Side-chain swaps in a nanobody against a Xylariales AA1-like protein

The target is an AA1-like domain-containing protein from the fungal order Xylariales. Its site is a largely nonpolar patch of beta strands, bordered by loops and by both ends of the chain.

Target sequence: MHFSTLIATSAVAALAGAQTPSPNITIAQVHLYGDSGCTNATNSKTETALFGGIGLCYYLHFYPAPADTVAIKIDYTDDGTQLNCAFFAFTDRACRENPTIIDNNVSGVCQSISDVSDDQSALWQTGALICA

Starting nanobody (VHH) sequence: QVQLQESGGGLVQPGSSLRLSCAASGFGLKYLTVHWVRQAPGKGPEWVSSIIIKSGTTNYATSVKGRFSISRDNPSKTLYLQMNSLRPEDSAVYYCAAWPNGFPFDPSGEGLYRGQGTQVTVSS

Folding the sequences together gives this model.
């Protein structure tokens, strides 16, 4: 069966289990940094992450700043901690390929998402918070 | 991060049962849903069943509902697909695949966490 679940970025499989609608709940502040130490506030961007499932795919490469996100730091709210959420990175532009855990529900820890200091491979293109 | 290995396939007669296993390793499984997908020769992949690892919530394709049952054993990190009342049209290579909770699953998608598959053949 090749059903589609109609979620903003994907067209396949309405075959997942039932999901109860909920209000948008703030689960984290996601701080994207252009430096690997998470120290340069002028080369950073903060996104407010909401629990709601659909459409929570973040581009990791913004213009003007940071043009390339190389590290993240996440500050989970109490709700985000209780929902046991983690940050996943993906290699495509739609949170559909090669999901990899970057952060496992630990606030305030600088996590690298790029191994390349010479900018040869911006492997990770998008990210999302995924709750257990 | 996550590695999956399928086993338990074989050649059986129509009406028989088989239990497939999916051994999972790695960390982050609690954020994932495991899907069983099958692919017959010359056909595209077909979604069969899923289980949300943390909650145990299951779902089934209409073609297998009532005959197949997906389950998990969290201590051993093993998922099972119990297949009863097998029919010749159930013949395929069966894969288990893992995908993040709340995100759409495309059984034909690239970059999925999945094993190498196990062959099920239902023939008289």
């Amino acid at each position: 069966m090749h059903f589609s679940t109609l979620i903003a970025t994907s067209a396949v499989a309405a075959l997942a289990g039932a999901q109860t609608p909920s209000p948008n709940i703030t689960i984290a502040q996601v701080h994207l940094y252009g430096d690997s130490g998470c120290t340069n506030a002028t080369n950073s961007k903060t996104e407010t992450a909401l629990f709601g499932g659909i459409g929570l795919c973040y581009y990791l490469h913004f213009y003007p700043a940071p043009a390339d996100t190389v590290a993240i730091k996440i500050d989970y709210t109490d709700d985000g901690t209780q929902l046991n959420c983690a940050f996943f990175a993906f290699t495509d532009r739609a949170c559909r390929e090669n999901p990899t855990i970057i952060d496992n529900n630990v606030s305030g820890v600088c996590q690298s998402i790029s191994d390349v200091s010479d900018d040869q491979s911006a492997l990770w293109q998008t990210g999302a918070l995924i709750c257990a | 991060q996550v590695q999956l290995q399928e086993s338990g396939g074989g050649l059986v007669q129509p009406g028989s049962s088989l239990r497939l296993s999916c051994a999972a390793s790695g960390f982050g499984l609690k954020y994932l849903t495991v899907h069983w997908v099958r692919q017959a020769p010359g056909k595209g992949p077909e979604w069969v069943s899923s289980i949300i690892i943390k909650s145990g919530t299951t779902n089934y394709a209409t073609s297998v509902k009532g005959r197949f049952s997906i389950s998990r054993d969290n201590p051993s990190k093993t998922l099972y697909l119990q297949m009863n009342s097998l029919r010749p049209e159930d013949s395929a290579v069966y894969y288990c695949a893992a995908w993040p909770n709340g995100f759409p699953f495309d059984p034909s998608g690239e970059g999925l966490y999945r094993g190498q598959g196990t062959q099920v053949t239902v023939s008289s």

Numbering runs sequentially along each chain and follows no antibody scheme. All structures and binding effects here come from computation, and none from experiment.

At the start, the binder's Tyr31 in CDR1 and Pro100 in CDR3 lie against target Phe88 and Ile130, while other CDR3 residues meet the target loop from Cys95 to Pro99. Each mutant carries one swap and is compared with the parent, the best design up to that point.

The mutant p.Gly111Lys, in CDR3, ranks worse than the parent. Gly111 only grazes target Asn98 and Pro99, and with lysine there the binder cannot be placed reliably. A long side chain may not fit, or the loop may need the backbone freedom of glycine.

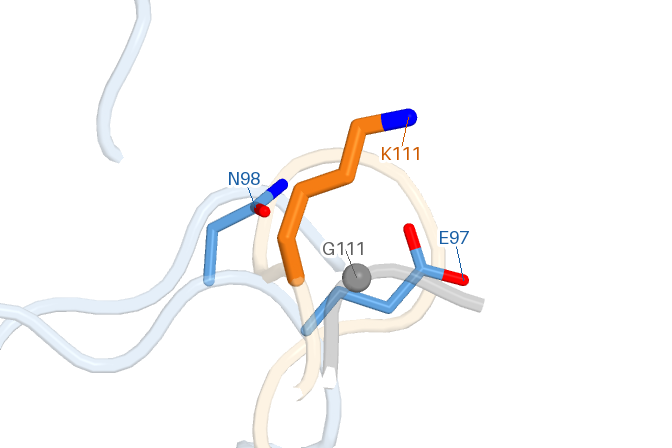
The p.Gly111Lys swap on the parent's pose near target Glu97 and Asn98, with the old residue gray, the new one orange and target residues blue. The close-ups each come from a single predicted structure, whose polar contacts are dashed; the description keeps to bonds found in a majority of the models.

In CDR2, p.Asn59Ile ranks far lower. Asn59 rests against target Leu15, whereas the mutant has no dependable pose to inspect. A nonpolar side chain that branches close to the backbone may suit this position poorly, but the contacts do not explain so large a drop.

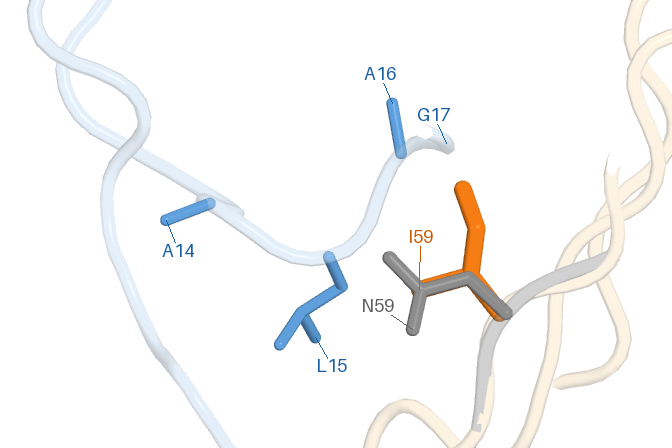
The p.Asn59Ile swap on the parent's pose, with target Ala14, Leu15, Ala16 and Gly17.

With p.Glu110Asp in CDR3, the rank is about unchanged and the parent stays. Glu110 brushes target Arg96 and Glu97, and the shorter aspartate, which keeps the negative charge, brushes only Arg96. The pose moves and binder Asn59 leaves target Leu15 at no evident cost, which suggests that this contact matters little.

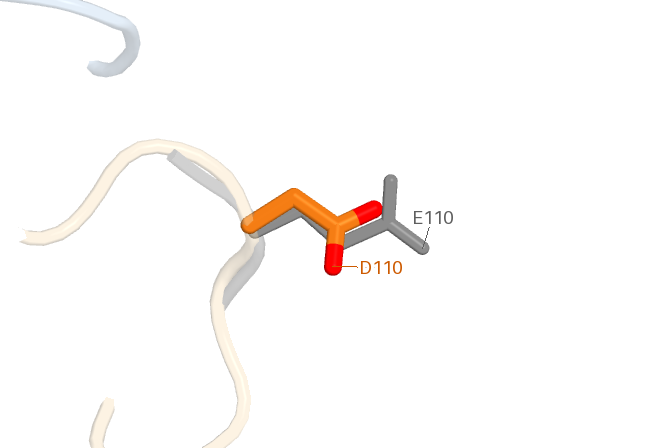
The p.Glu110Asp swap with the parent laid onto the mutant's pose, and no target residue near enough to draw.

At the same position, p.Glu110His ranks higher and becomes the parent. Histidine settles against target Glu97, which the glutamate hardly reached. It probably helps both to remove a negative charge near an acidic residue and to supply a polar ring that can lie against it. Binder Asn59 again loses its contact with target Leu15.

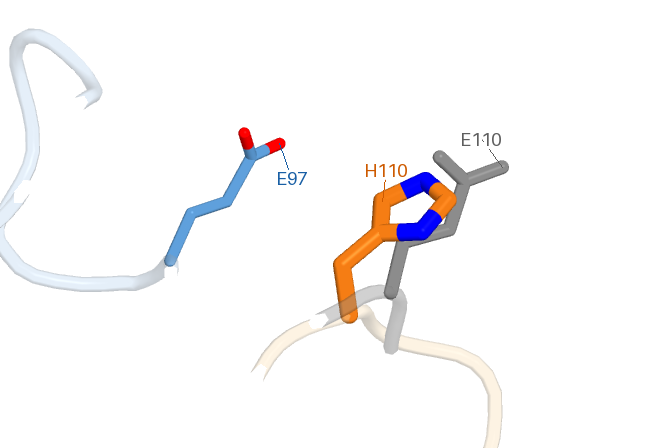
The p.Glu110His swap beside target Glu97.

The CDR3 mutant p.Pro100Tyr ranks far worse. Pro100 nestles among target Phe88, Phe90, Pro99 and Ile130, and the tyrosine version yields no trustworthy complex. Proline is compact and restrains the backbone, so a large aromatic replacement could both crowd this nonpolar patch and loosen the loop.

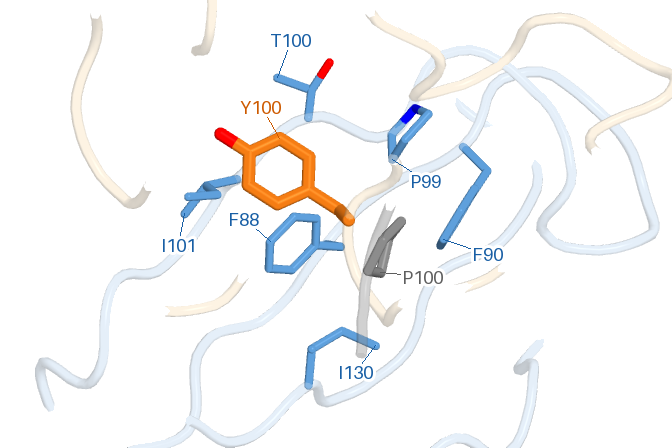
The p.Pro100Tyr swap on the parent's pose, among target residues including Phe88, Phe90, Pro99 and Ile130.

Back in CDR2, p.Lys54Ser ranks far better and is carried forward together with His110. Lysine and serine both contact Ala132, the target's last residue. The binder repositions, and its Pro100 no longer touches target Phe90. A small, uncharged side chain may be easier to accommodate at the end of the target chain, though the contacts alone do not account for the size of the gain.

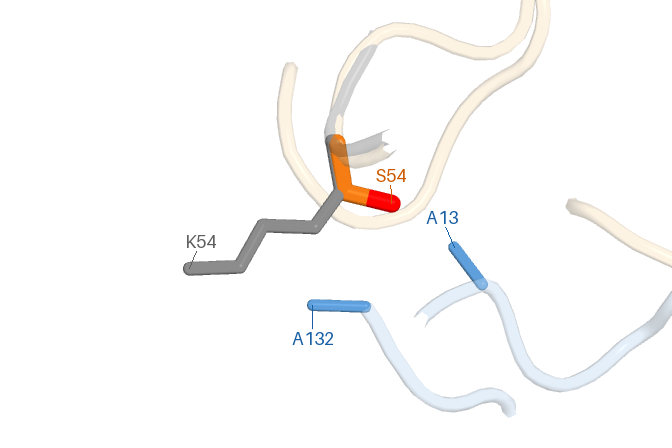
The p.Lys54Ser swap near target Ala13 and Ala132, with the parent laid onto the mutant's pose.

Against this new parent, p.His110Leu ranks lower. Leucine gives up the contact with target Glu97 and only skims Arg96, and in the altered pose binder Pro100 comes away from target Pro99. Since leucine also lacks a negative charge, histidine seems to offer something more, plausibly a polar surface suited to this charged loop.

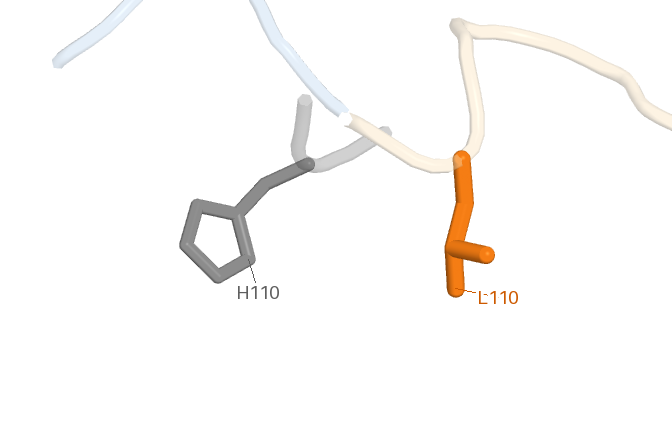
The p.His110Leu swap with the parent laid onto the mutant's pose, and no target residue within drawing range.

At the end of CDR3, p.Tyr113Thr ranks far below the parent. Tyr113 lies against target Pro99 and hydrogen-bonds to its backbone, while threonine makes no lasting contact with the target. Aromatic rings pair well with proline, and threonine, despite having a hydroxyl, appears too short to provide either interaction.

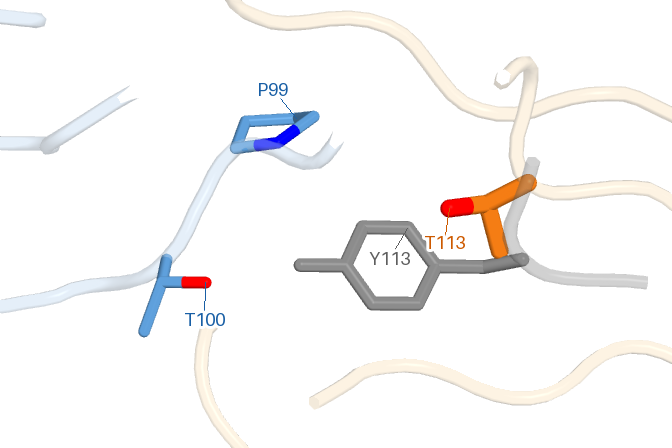
The p.Tyr113Thr swap with target Pro99 and Thr100.

Repeated on the parent that carries Ser54, p.Pro100Tyr again ranks far worse. Here the proline contacts target Phe88, Pro99 and Ile130, and tyrosine once more leaves the binder without a reliable placement. The same result in both backgrounds points to a local need for proline's size or rigidity.

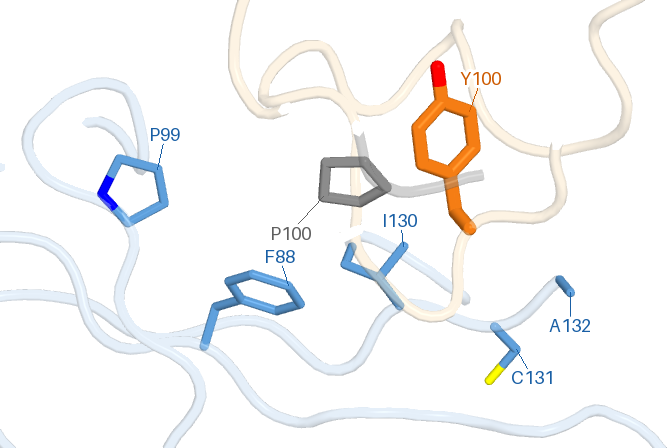
The p.Pro100Tyr swap with target Phe88, Pro99, Ile130, Cys131 and Ala132.

In CDR1, p.Tyr31Phe ranks far lower. Tyr31 contacts target Cys85, Ala86, Phe88, Ile130, Cys131 and Ala132, and hydrogen-bonds to Asn104. Phenylalanine keeps that packing and also touches target Ile101 and Asn104, but the hydrogen bond is gone. As the pose adjusts, binder Gln1 also loses its hydrogen bond to the backbone of target Ile101. The hydroxyl probably helps set the binder's position in a way that extra packing does not replace.

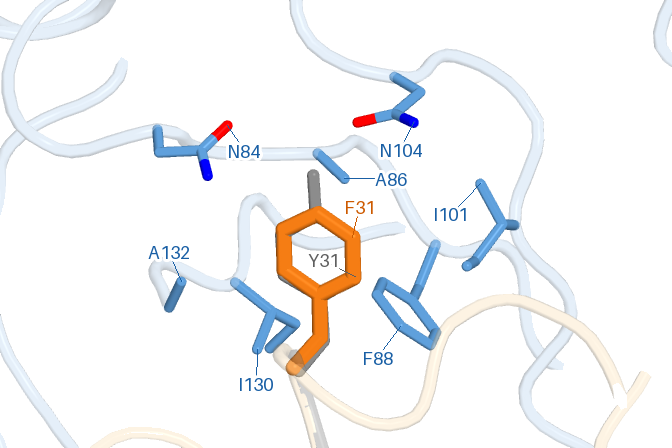
The p.Tyr31Phe swap among target residues including Ala86, Phe88, Ile101, Asn104 and Ile130.

The mutant p.Tyr31Asn also ranks far worse. No credible pose emerges to compare with tyrosine's broad contact across the strands. Asparagine can form hydrogen bonds, but it likely lacks the reach and the nonpolar surface to cover target Phe88 and Ile130.

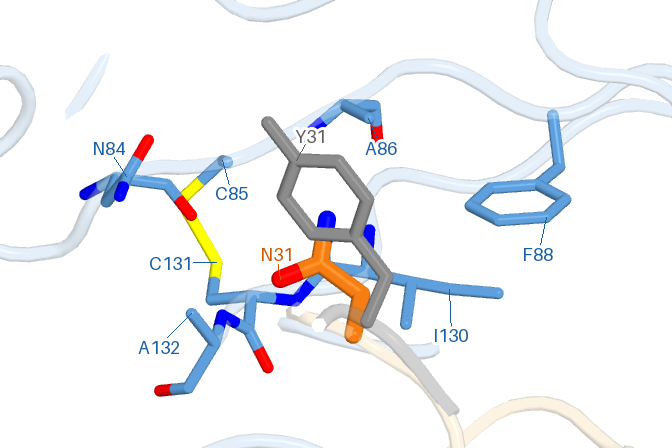
The p.Tyr31Asn swap on the parent's pose, with target residues including Asn84, Ala86, Phe88 and Ile130.

In CDR3, p.Asn101Leu ranks worse. Asn101 touches target Ala11 and hydrogen-bonds to the backbone of Cys131. Leucine instead leans on target Ile130, and the interface rearranges: binder Tyr31 trades target Ile130 and Cys131 for Asp103, and binder Pro100 trades Ile130 for Phe90. The new nonpolar contact seems to come at the expense of neighbors that already covered that surface.

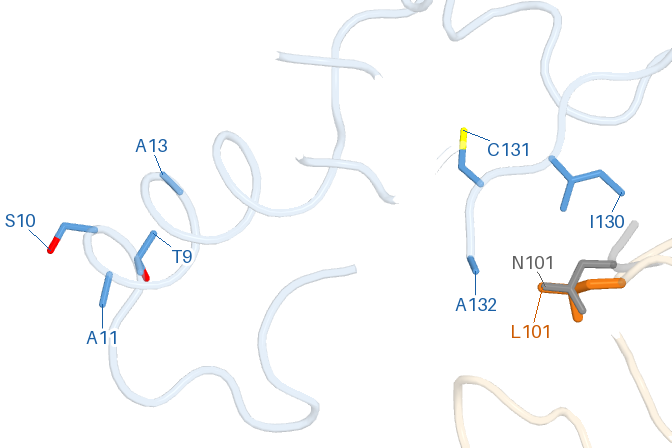
The p.Asn101Leu swap with target residues including Ser10, Ala11, Ile130 and Cys131.

With p.Tyr31Ile, the design ranks far lower than the parent. The model gives no settled arrangement for the complex. Isoleucine is nonpolar, but it cannot make tyrosine's hydrogen bond to target Asn104, and its short, branched shape presumably fits the strands poorly.

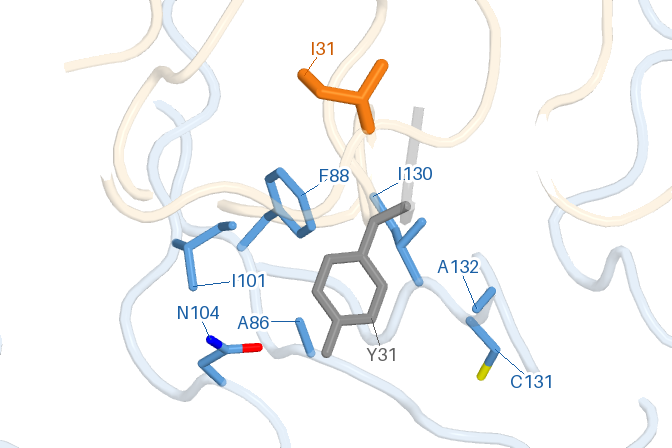
The p.Tyr31Ile swap on the parent's pose, with target residues including Phe88, Ile101, Asn104 and Ile130.

The mutant p.Asn101His ranks about level with the parent, which is kept. Histidine only grazes target Ile130 and lacks asparagine's hydrogen bond to Cys131. In the shifted pose, binder Tyr31 loses target Cys131 but gains Asn84, while binder Phe27 and Pro100 pick up target Asp103 and Phe90, respectively. These gains may offset the losses, so the hydrogen bond does not appear indispensable.

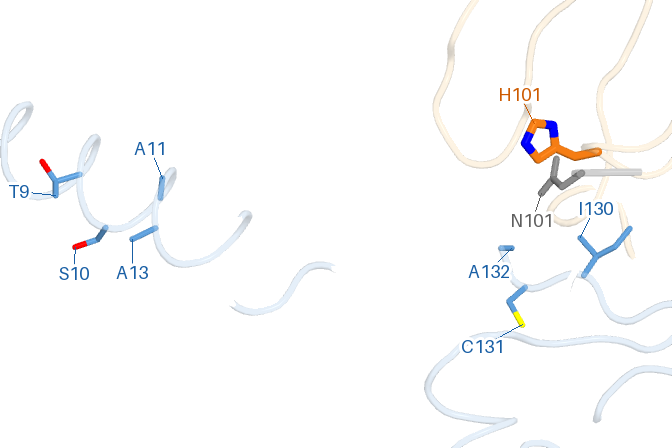
The p.Asn101His swap with target residues including Ala11, Ile130, Cys131 and Ala132.

In CDR2, p.Asn59Leu ranks lower. Asn59 has no persistent target contact in this parent, and leucine just brushes target Thr9, so the interface offers little explanation. Both nonpolar swaps here lose ground, which may reflect a preference within the nanobody itself.

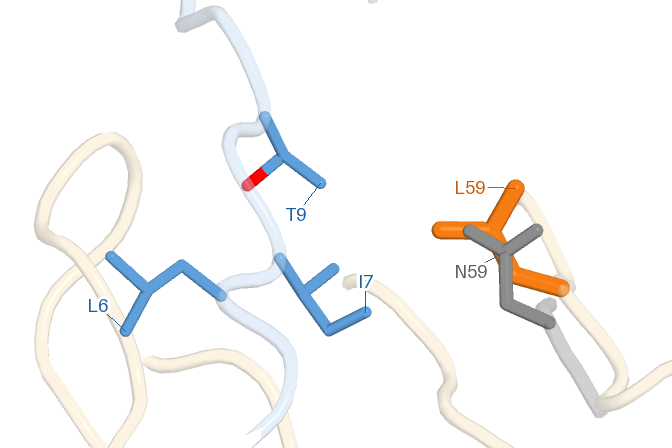
The p.Asn59Leu swap near target Leu6, Ile7 and Thr9.

The CDR1 mutant p.Tyr31Met ranks worse. Methionine keeps much of tyrosine's packing, including target Phe88 and Ile130, and adds Asn84, but it loses Ala132 and the hydrogen bond to Asn104. The binder moves, so that its Pro100 gains target Phe90, its Ser54 leaves Ala132 and its Asn101 no longer bonds to Cys131. The drop is smaller than with phenylalanine, asparagine or isoleucine, perhaps because a long, flexible, nonpolar chain can adapt to the patch.

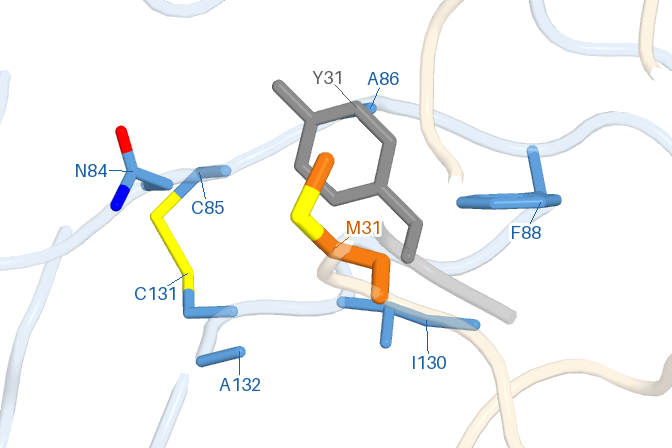
The p.Tyr31Met swap with target residues including Asn84, Cys85, Ala86, Phe88 and Ile130.

Returning to CDR3, p.Asn101Gly ranks far worse. The contact with target Ala11 and the hydrogen bond to Cys131 give way to a faint touch on Ile130, and binder Tyr31 also loses Cys131. Histidine tolerates losing the same bond, so the likelier causes are that glycine brings no compensating contacts and makes the loop more flexible.

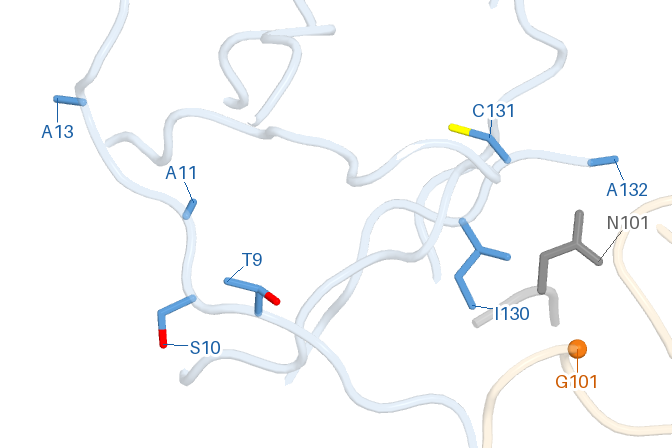
The p.Asn101Gly swap with target residues including Thr9, Ala11, Ile130 and Cys131.

Further along CDR3, p.Pro107Glu ranks lower. Pro107 only skims target Thr5, while glutamate holds no stable contact and the pose changes. With so little direct contact at stake, proline may contribute mainly by shaping the loop.

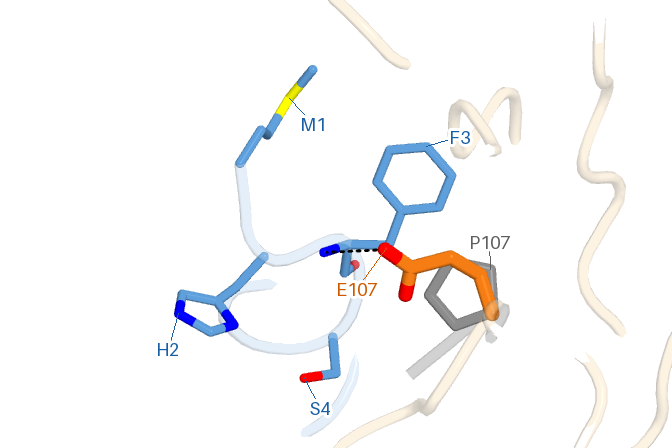
The p.Pro107Glu swap near target Met1, His2, Phe3 and Ser4, with the parent laid onto the mutant's pose.

The best design overall carries p.Lys54Ser and p.Glu110His. It ranks far better than the start, and its interface is predicted with confidence.

Final nanobody sequence: QVQLQESGGGLVQPGSSLRLSCAASGFGLKYLTVHWVRQAPGKGPEWVSSIIISSGTTNYATSVKGRFSISRDNPSKTLYLQMNSLRPEDSAVYYCAAWPNGFPFDPSGHGLYRGQGTQVTVSS

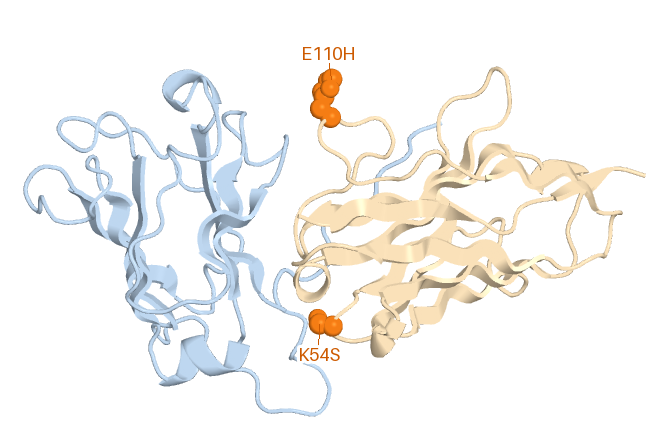
The whole final complex, with the target pale blue, the binder pale orange and the side chains from p.Lys54Ser and p.Glu110His as orange spheres.

Against this target, the predictions favor a binder that covers the nonpolar strand surface at target Phe88 and Ile130 and makes hydrogen bonds around it. Binder position 31 does best with tyrosine, which combines broad packing with a bond to target Asn104. Position 100 favors a compact proline on the same patch, and position 113 a tyrosine that reaches target Pro99 and its backbone. Position 101 accepts a polar side chain, either asparagine or histidine. Binder Trp99 and Phe103 also contact the target, but no mutant tests them.

Around that core, the predictions favor a small serine at binder position 54, beside target Ala132, and histidine over an acid or leucine at 110, beside target Glu97. They argue against replacing Tyr31 even with phenylalanine, shortening Tyr113, putting a large ring at 100, or using leucine or glycine at 101. They also disfavor leucine or isoleucine at 59, glutamate at 107 and lysine at 111, even though the residues these would replace make little or no contact with the target.